Target, an Enterococcus TipAS antibiotic-recognition domain-containing protein (possibly a single domain of it): MDDEKYFVGELINLESDLAEKTKFLFEDLMDNSDKRIQLGEFRLAEVNSLKDKLDLFLKIKPEQQHTELLSLISFWERTFHEMKNVFEENDSNTSWMSSEYNNYQAQHVIVDEMIRTYYKSLKDE

Starting minibinder, 76 residues: MTTREFYAEATRIARKYSDDQLRAFRAANRLEAKIKAGRGTPEDVVEKERLAAEAEEILRKIAAELDRLGRRLANR

Folding the sequences together gives this model.
């Protein structure tokens, strides 16, 4: 069904966009420079907006949820929590943020492969 | 096959490797961060590359099994 393939394609786009912008935010927060504050605020708002879009998508398309995607979202939420702590406290100790980001990134590469494989297996209509 | 059925099988495939993949991926990234901070040794570079290759090989195994699952779905 082309509708199903279309929505799986949208999930790929939303999840990939969130992962890319989360990576940029992580890199900004790891940079211990004055630019961190300015770029961090912009990127915090950016990733939060993308996460809201993903949450809305999954509310509308709950059949696209699965155990590994839910784990990915949980790792993202833990990562974002630590990112806010680093940004808001201007904390030079980034070890908790880095630990959670590594968990998120590892899960992301698995989930991305799962969703893209499913996408490729669906027929165009 | 439903979306739910596909992801149940895909989850089983991913779980077969996920502890090993996560361990290798995290270890490689810790070394990469150390190297980028200027604290890496030549031994750290070699070990980081080995761990990254291990994580990539595990992902290739996952991808191969997922591809077989996807071909079964497409043939129905």
């Amino acid at each position: 069904m082309d509708d199903e393939k279309y929505f799986v394609g949208e999930l790929i786009n939303l999840e990939s966009d969130l992962a890319e912008k989360t990576k940029f935010l992580f890199e900004d927060l790891m940079d211990n420079s004055d630019k961190r504050i300015q770029l961090g605020e912009f990127r915090l708002a950016e990733v939060n907006s993308l996460k809201d879009k993903l949450d809305l998508f999954l509310k509308i398309k709950p059949e696209q949820q699965h155990t590994e995607l839910l784990s990915l979202i949980s790792f993202w939420e833990r990562t974002f929590h630590e990112m806010k702590n680093v940004f808001e406290e201007n904390d030079s100790n980034t070890s908790w943020m880095s630990s959670e980001y590594n968990n998120y990134q590892a899960q992301h590469v698995i989930v991305d492969e799962m969703i893209r494989t499913y996408y490729k297996s669906l027929k165009d209509e | 096959m439903t979306t739910r059925e596909f992801y149940a099988e895909a989850t089983r495939i991913a779980r077969k490797y996920s502890d090993d993949q996560l361990r290798a991926f995290r270890a490689a990234n810790r070394l990469e961060a150390k190297i980028k901070a200027g604290r890496g040794t030549p031994e750290d570079v070699v070990e980081k590359e080995r761990l990254a290759a291990e994580a990539e090989e595990i992902l290739r195994k996952i991808a191969a099994e997922l591809d077989r699952l996807g071909r079964r779905l497409a043939n129905r």

The binder lays two helices across a mostly helical site. Its first helix runs from target Tyr118 and Met114, past Ile110 and Ala106, to Asn102, and forms a salt bridge from binder Arg15 to target Glu68. Its second helix meets the target between Glu113 and Ser121. All structures and binding outcomes here are computed, not measured. Each variant is made from, and compared with, the best design so far, called the parent.

Binder Gln21, in the first helix, rests against target Ile110. With p.Gln21Tyr, the design is likely a better binder than the parent. The tyrosine keeps that contact and also reaches target Ala106, suggesting that a ring covers this nonpolar patch better than an amide does. The mutation is carried forward.

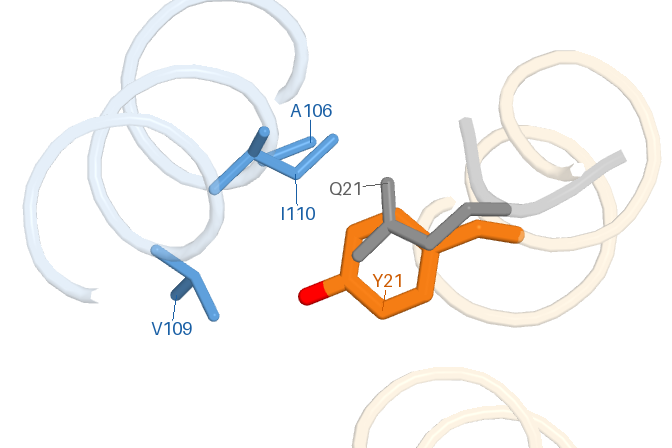
Binder p.Gln21Tyr beside target Ala106, Val109 and Ile110, with the old side chain gray, the new one orange and target residues blue. The close-ups each come from a single predicted structure, whose polar contacts are dashed; the text follows the consensus of the predictions, so the two can differ.

The p.Arg30Asp mutation reverses the charge of a first-helix residue that has no lasting target contact. Carrying it, the binder is predicted to bind like the parent. The aspartate only grazes target Asn102, apparently too lightly to matter, and the parent stays.

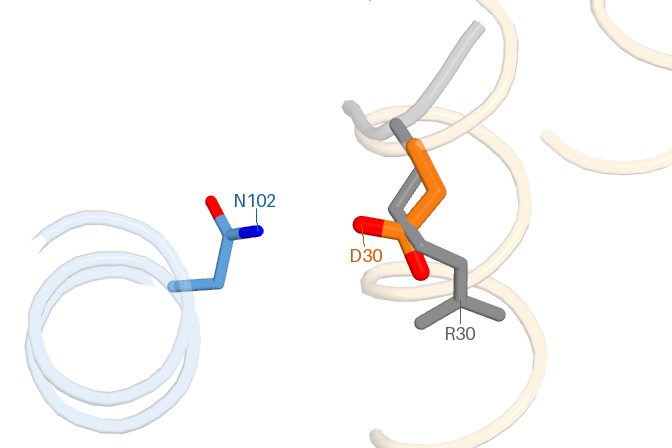
Binder p.Arg30Asp beside target Asn102.

Near the end of the second helix, binder Leu73 lies against target Tyr118 and Ser121. For the p.Leu73Phe variant, we expect binding to be much stronger than the parent's. Phenylalanine meets the same residues, so the gain may come from a larger, flatter side chain fitting them more closely. This variant becomes the parent.

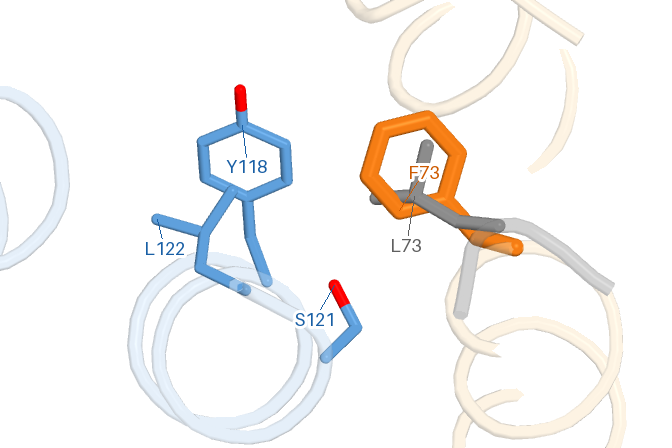
Binder p.Leu73Phe with target Tyr118, Ser121 and Leu122.

The p.Leu66Gln variant replaces a second-helix leucine that sits on target Glu113, Met114 and Thr117. Its computed binding is far weaker than that of the parent. Glutamine hardly reaches those residues, and binder Asp67 comes near the like-charged target Glu113. Looser packing and repulsion plausibly outweigh a new hydrogen bond from binder Tyr7 to target Gln64. Leucine is retained.

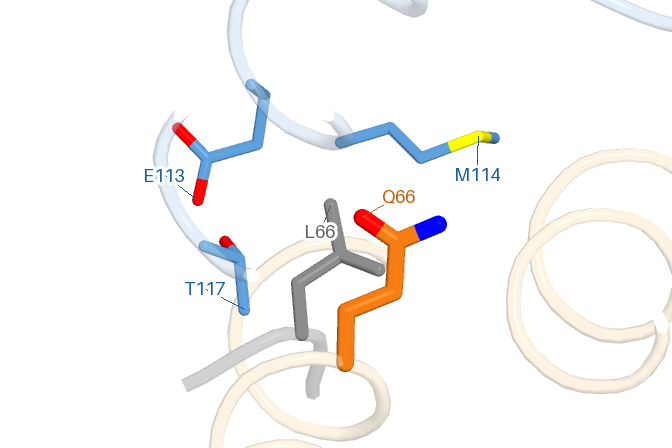
Binder p.Leu66Gln with target Glu113, Met114 and Thr117.

Binder Ala33, late in the first helix, makes no consistent contact with the target. The predicted affinity of the p.Ala33Arg variant, set against the parent, comes out even. The arginine brushes target Ser98 and Asn102, seemingly without settling on either, and is not adopted.

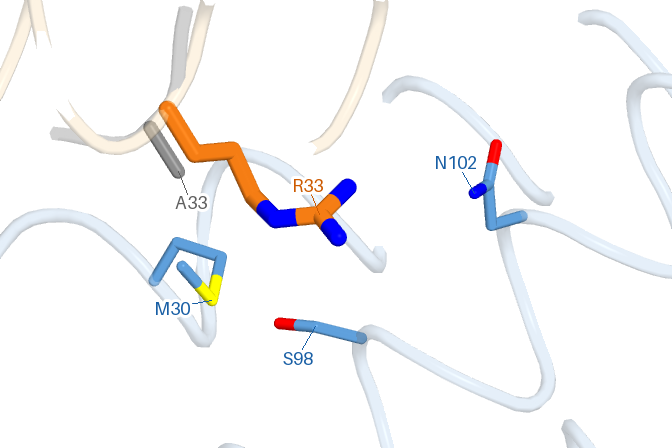
Binder p.Ala33Arg with target Met30, Ser98 and Asn102.

In p.Tyr7Ile + p.Phe25Pro, two first-helix rings are replaced: binder Tyr7 contacts target His66, Met114 and Tyr118, and binder Phe25 contacts target Gln105 and Ala106. In silico, affinity declines sharply relative to the parent, which is kept. The variant cannot be placed reliably on the target. Lost aromatic packing and a proline within the helix are both plausible causes, and their effects cannot be separated.

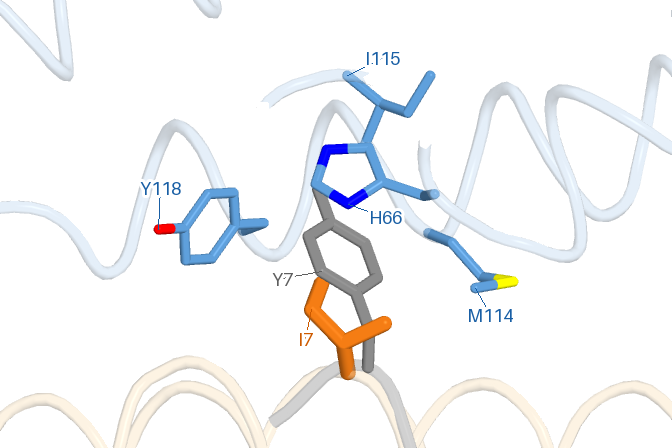
Binder p.Tyr7Ile with target His66, Met114, Ile115 and Tyr118.

The pair p.Tyr7Phe + p.Leu66His alters that same tyrosine and the leucine facing target Glu113, Met114 and Thr117. The result is likely on par with the parent, and neither mutation is kept. Binder Phe7 preserves the ring's contacts and adds target Glu68, which also gains a hydrogen bond from binder Thr11. Binder His66 lies against target Glu113 and Met114 and hydrogen-bonds to the glutamate, while binder Ala63 loses contact with it. Histidine may be tolerated here because, unlike glutamine, it still packs.

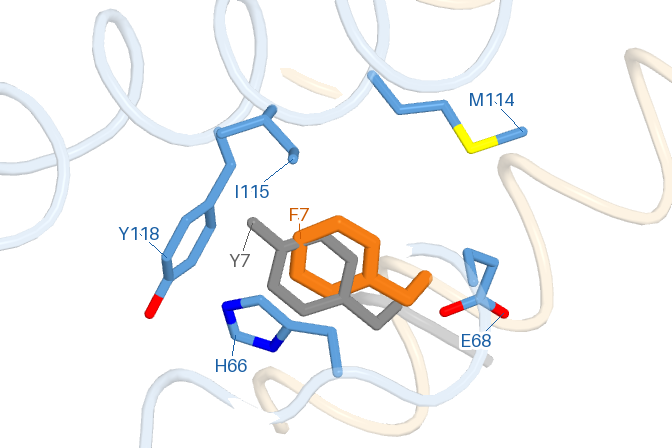
Binder p.Tyr7Phe with target His66, Glu68, Met114, Ile115 and Tyr118.

Binder Ala10 sits within the first helix, against target Met114. Carrying p.Ala10Pro, the binder is predicted to bind far worse than the parent. The pose shifts, leaving the proline only skimming target Val109. New packing forms on target Ala106 and Ile110, but the binder loses its salt bridge to target Glu68, its hydrogen bond to target Tyr118 and packing on target Gln105. Proline probably distorts the helix that aligns these contacts, and it is rejected.

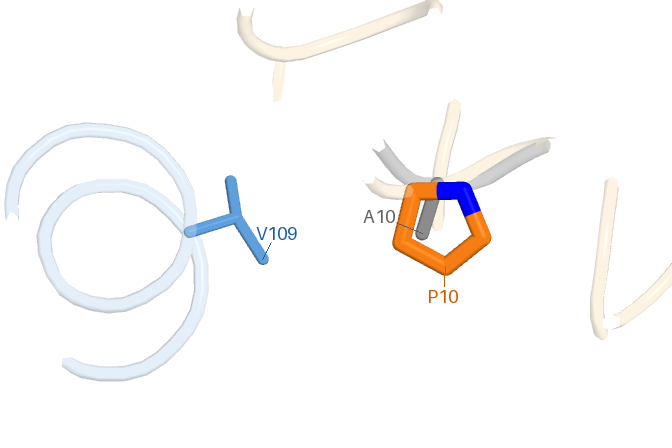
Binder p.Ala10Pro near target Val109, with the old binder laid onto the new pose.

The p.Tyr7Val + p.Thr11His variant changes first-helix neighbours, the tyrosine touching target His66, Met114 and Tyr118 and the threonine touching target Glu68. We expect binding to be much weaker than the parent's. No dependable bound arrangement emerges, so contacts cannot show whether the lost ring, the bulkier histidine or both are responsible. The parent stands.

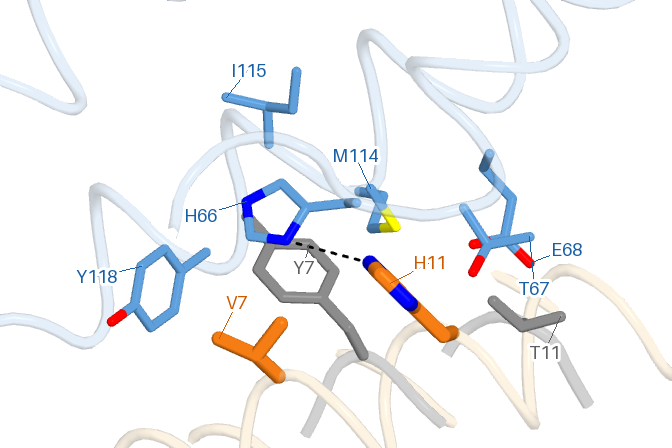
Binder p.Tyr7Val + p.Thr11His with target His66, Glu68, Met114 and Tyr118.

The p.Phe73Arg variant puts a charged side chain in place of the ring lying on target Tyr118 and Ser121. Its modelled binding is on par with that of the parent. Arginine retains both contacts, which suggests that reach and a flat group, whether phenyl or guanidinium, matter more here than hydrophobicity. Phenylalanine remains.

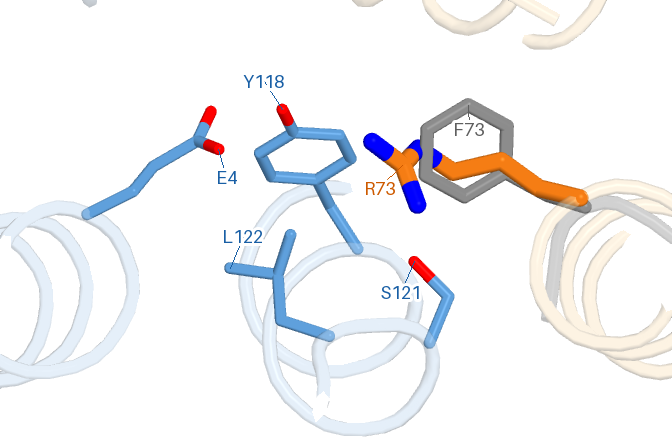
Binder p.Phe73Arg with target Glu4, Tyr118, Ser121 and Leu122.

Next along the second helix, binder Ala74 touches target Ser121. The predicted affinity of the p.Ala74Thr variant comes out far behind the parent's. Threonine hydrogen-bonds to the backbone of target Ser121, and binder Phe73 gains contact with target Leu122, so the contacts do not explain the loss. A β-branched side chain may suit this helix end poorly. Alanine is kept.

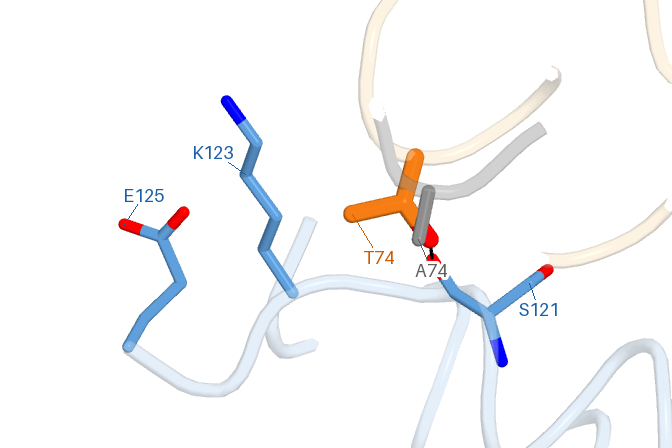
Binder p.Ala74Thr with target Ser121, Lys123 and Glu125.

In p.Arg26Gly + p.Arg30Asp, the first helix gives up two arginines: binder Arg26 hydrogen-bonds to target Asn103, whereas binder Arg30 has no stable target partner. In silico, affinity improves over the parent, and both mutations are carried forward. Binder Asp30 now hydrogen-bonds to target Asn102, which the glycine just grazes. Elsewhere, binder Ile62 gains packing on target Ile110, while binder Tyr7 and Asn29 lose theirs on target Met114 and Asn102, respectively. Since p.Arg30Asp alone is neutral in an earlier parent, removing the nearby arginine may let the aspartate engage, although the glycine is not tested alone.

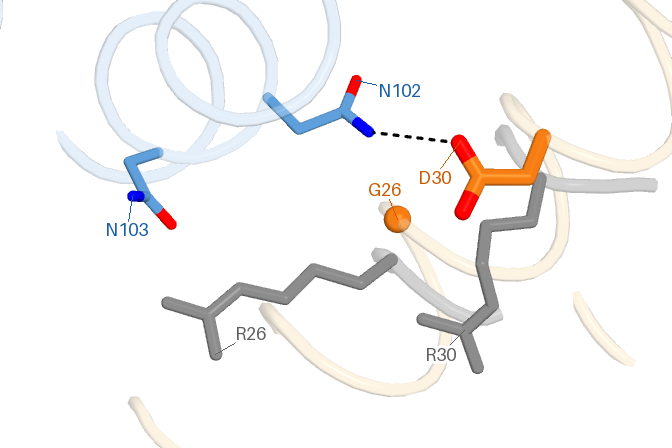
Binder p.Arg26Gly + p.Arg30Asp with target Asn102 and Asn103.

In this parent, binder Ala33 makes only glancing contact with target Met30. With p.Ala33Arg, the design is likely a better binder than the parent, and it replaces it. The arginine lies against target Phe26 and hydrogen-bonds to target Asn102, as does the backbone of binder Gly26. Binder Asn29 moves its hydrogen bond from target Asn102 to Gln105, and binder Leu22 meets target Ala106. The contrast with the earlier neutral result suggests that the changes at binder positions 26 and 30 let this end of the helix sit close enough to use the arginine.

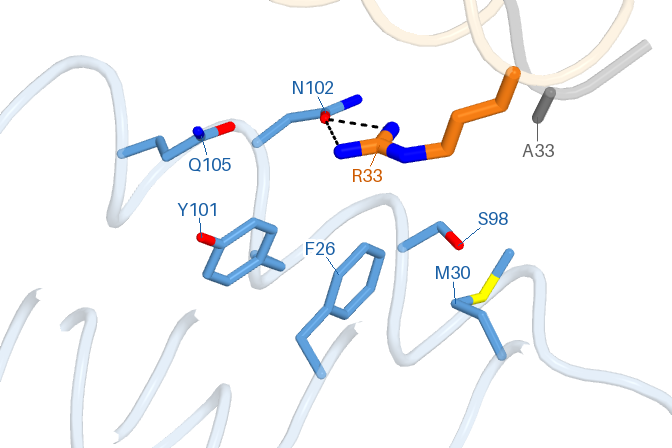
Binder p.Ala33Arg with target Phe26, Met30, Asn102 and Gln105.

The p.Ala74Arg mutation lengthens the small side chain resting on target Ser121. Carrying it, the binder is expected to bind like the parent, which stays. Arginine keeps that contact and hydrogen-bonds to the backbone of target Lys120 and Leu122. Its helix-compatible shape may explain the tolerance, while the added bonds perhaps do little more than replace bonds to water.

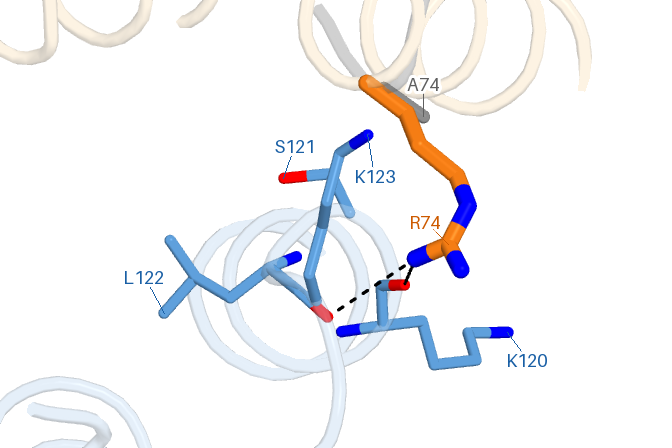
Binder p.Ala74Arg with target Lys120, Ser121, Leu122 and Lys123.

Binder Tyr7 now contacts target His66 and Tyr118, and binder Ala74 contacts target Ser121. For the p.Tyr7Arg + p.Ala74Ile variant, we expect binding to be far weaker than the parent's. The arginine still touches target Tyr118, and adds a salt bridge to target Glu4 and a hydrogen bond to the backbone of target Glu63. The isoleucine stays on target Ser121. Despite some new packing elsewhere, binder Thr3 loses its hydrogen bond to target Tyr118, and binder Ala10 leaves target Met114. Ring loss, β-branching or both could be responsible, and neither mutation is kept.

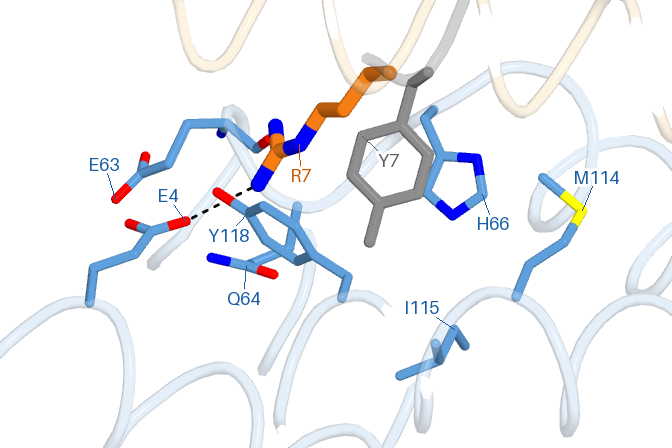
Binder p.Tyr7Arg with target Glu4, Glu63, His66 and Tyr118.

The p.Tyr7Ser variant removes the ring that meets target His66 and Tyr118, with no other change. Its computed binding is weaker than that of the parent. Serine makes no sustained contact. Binder Thr3 loses its hydrogen bond to target Tyr118, binder Phe6 leaves target Thr117, and binder Ala14 replaces Ala10 against target Met114. The ring thus appears to help seat its neighbours, and it is retained.

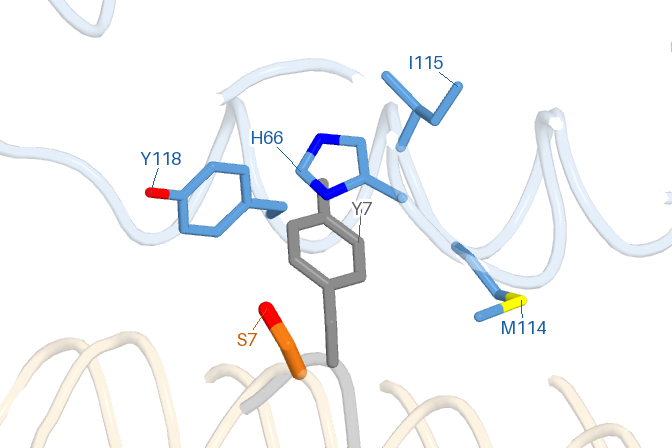
Binder p.Tyr7Ser with target His66, Met114, Ile115 and Tyr118.

The p.Tyr7Phe mutation takes the hydroxyl from the same ring, beside target His66 and Tyr118. Predicted affinity, set against the parent, comes out even. Phenylalanine holds both contacts and adds target Met114, implying that the hydroxyl is dispensable. The parent is unchanged.

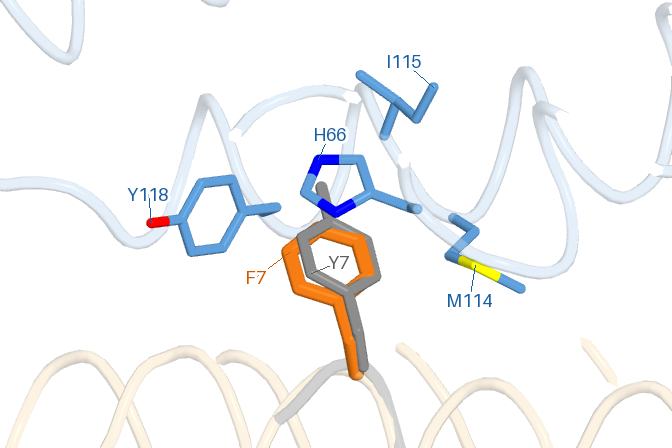
Binder p.Tyr7Phe with target His66, Met114, Ile115 and Tyr118.

In p.Ala24Val + p.Arg33Ala, a first-helix alanine without regular target contact is enlarged, and the arginine engaging target Phe26 and Asn102 is shortened. In silico, affinity declines relative to the parent, which is kept. Neither new residue holds the target. Binder Gly26 loses its backbone hydrogen bond, and binder Asn29 switches from target Gln105 back to Asn102. This largely reverses the changes seen with p.Ala33Arg, making arginine loss the likelier cause, although the valine may contribute.

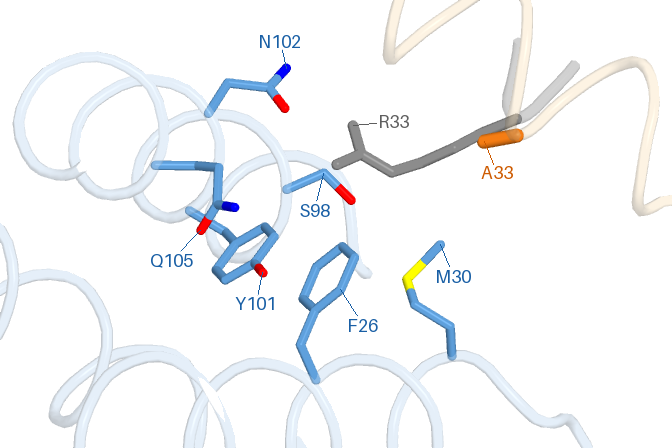
Binder p.Arg33Ala with target Phe26, Met30, Asn102 and Gln105.

The best design overall carries p.Gln21Tyr + p.Arg26Gly + p.Arg30Asp + p.Ala33Arg + p.Leu73Phe. It is predicted to bind far better than the starting design, with a confidently modelled interface.

Final sequence: MTTREFYAEATRIARKYSDDYLRAFGAANDLERKIKAGRGTPEDVVEKERLAAEAEEILRKIAAELDRLGRRFANR

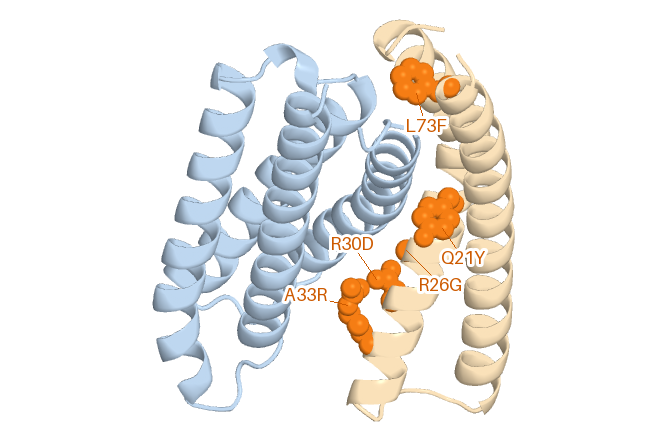
The whole final complex, with the target pale blue, the binder pale orange and side chains that differ from the start as orange spheres.

Against this target, the predictions favor broad side chains on the nonpolar surface and a polar network around target Asn102. The preferred packing comes from tyrosine or phenylalanine at binder position 7, tyrosine at 21, and phenylalanine or arginine at 73, which between them cover target His66, Ala106, Ile110, Tyr118 and Ser121. Binder position 66 appears to need a side chain that stays against target Glu113 and Met114, as leucine does, or histidine when paired with p.Tyr7Phe. Around target Asn102, binder Gly26, Asp30 and Arg33 are favored as a set, since neither of the last two helps alone in earlier parents.

The predictions disfavor proline within the binder's first helix, loss of the ring at position 7, glutamine at 66, and threonine, or possibly any β-branched residue, at 74. Extra hydrogen bonds or salt bridges do not by themselves ensure better predicted binding, particularly when existing packing is disturbed.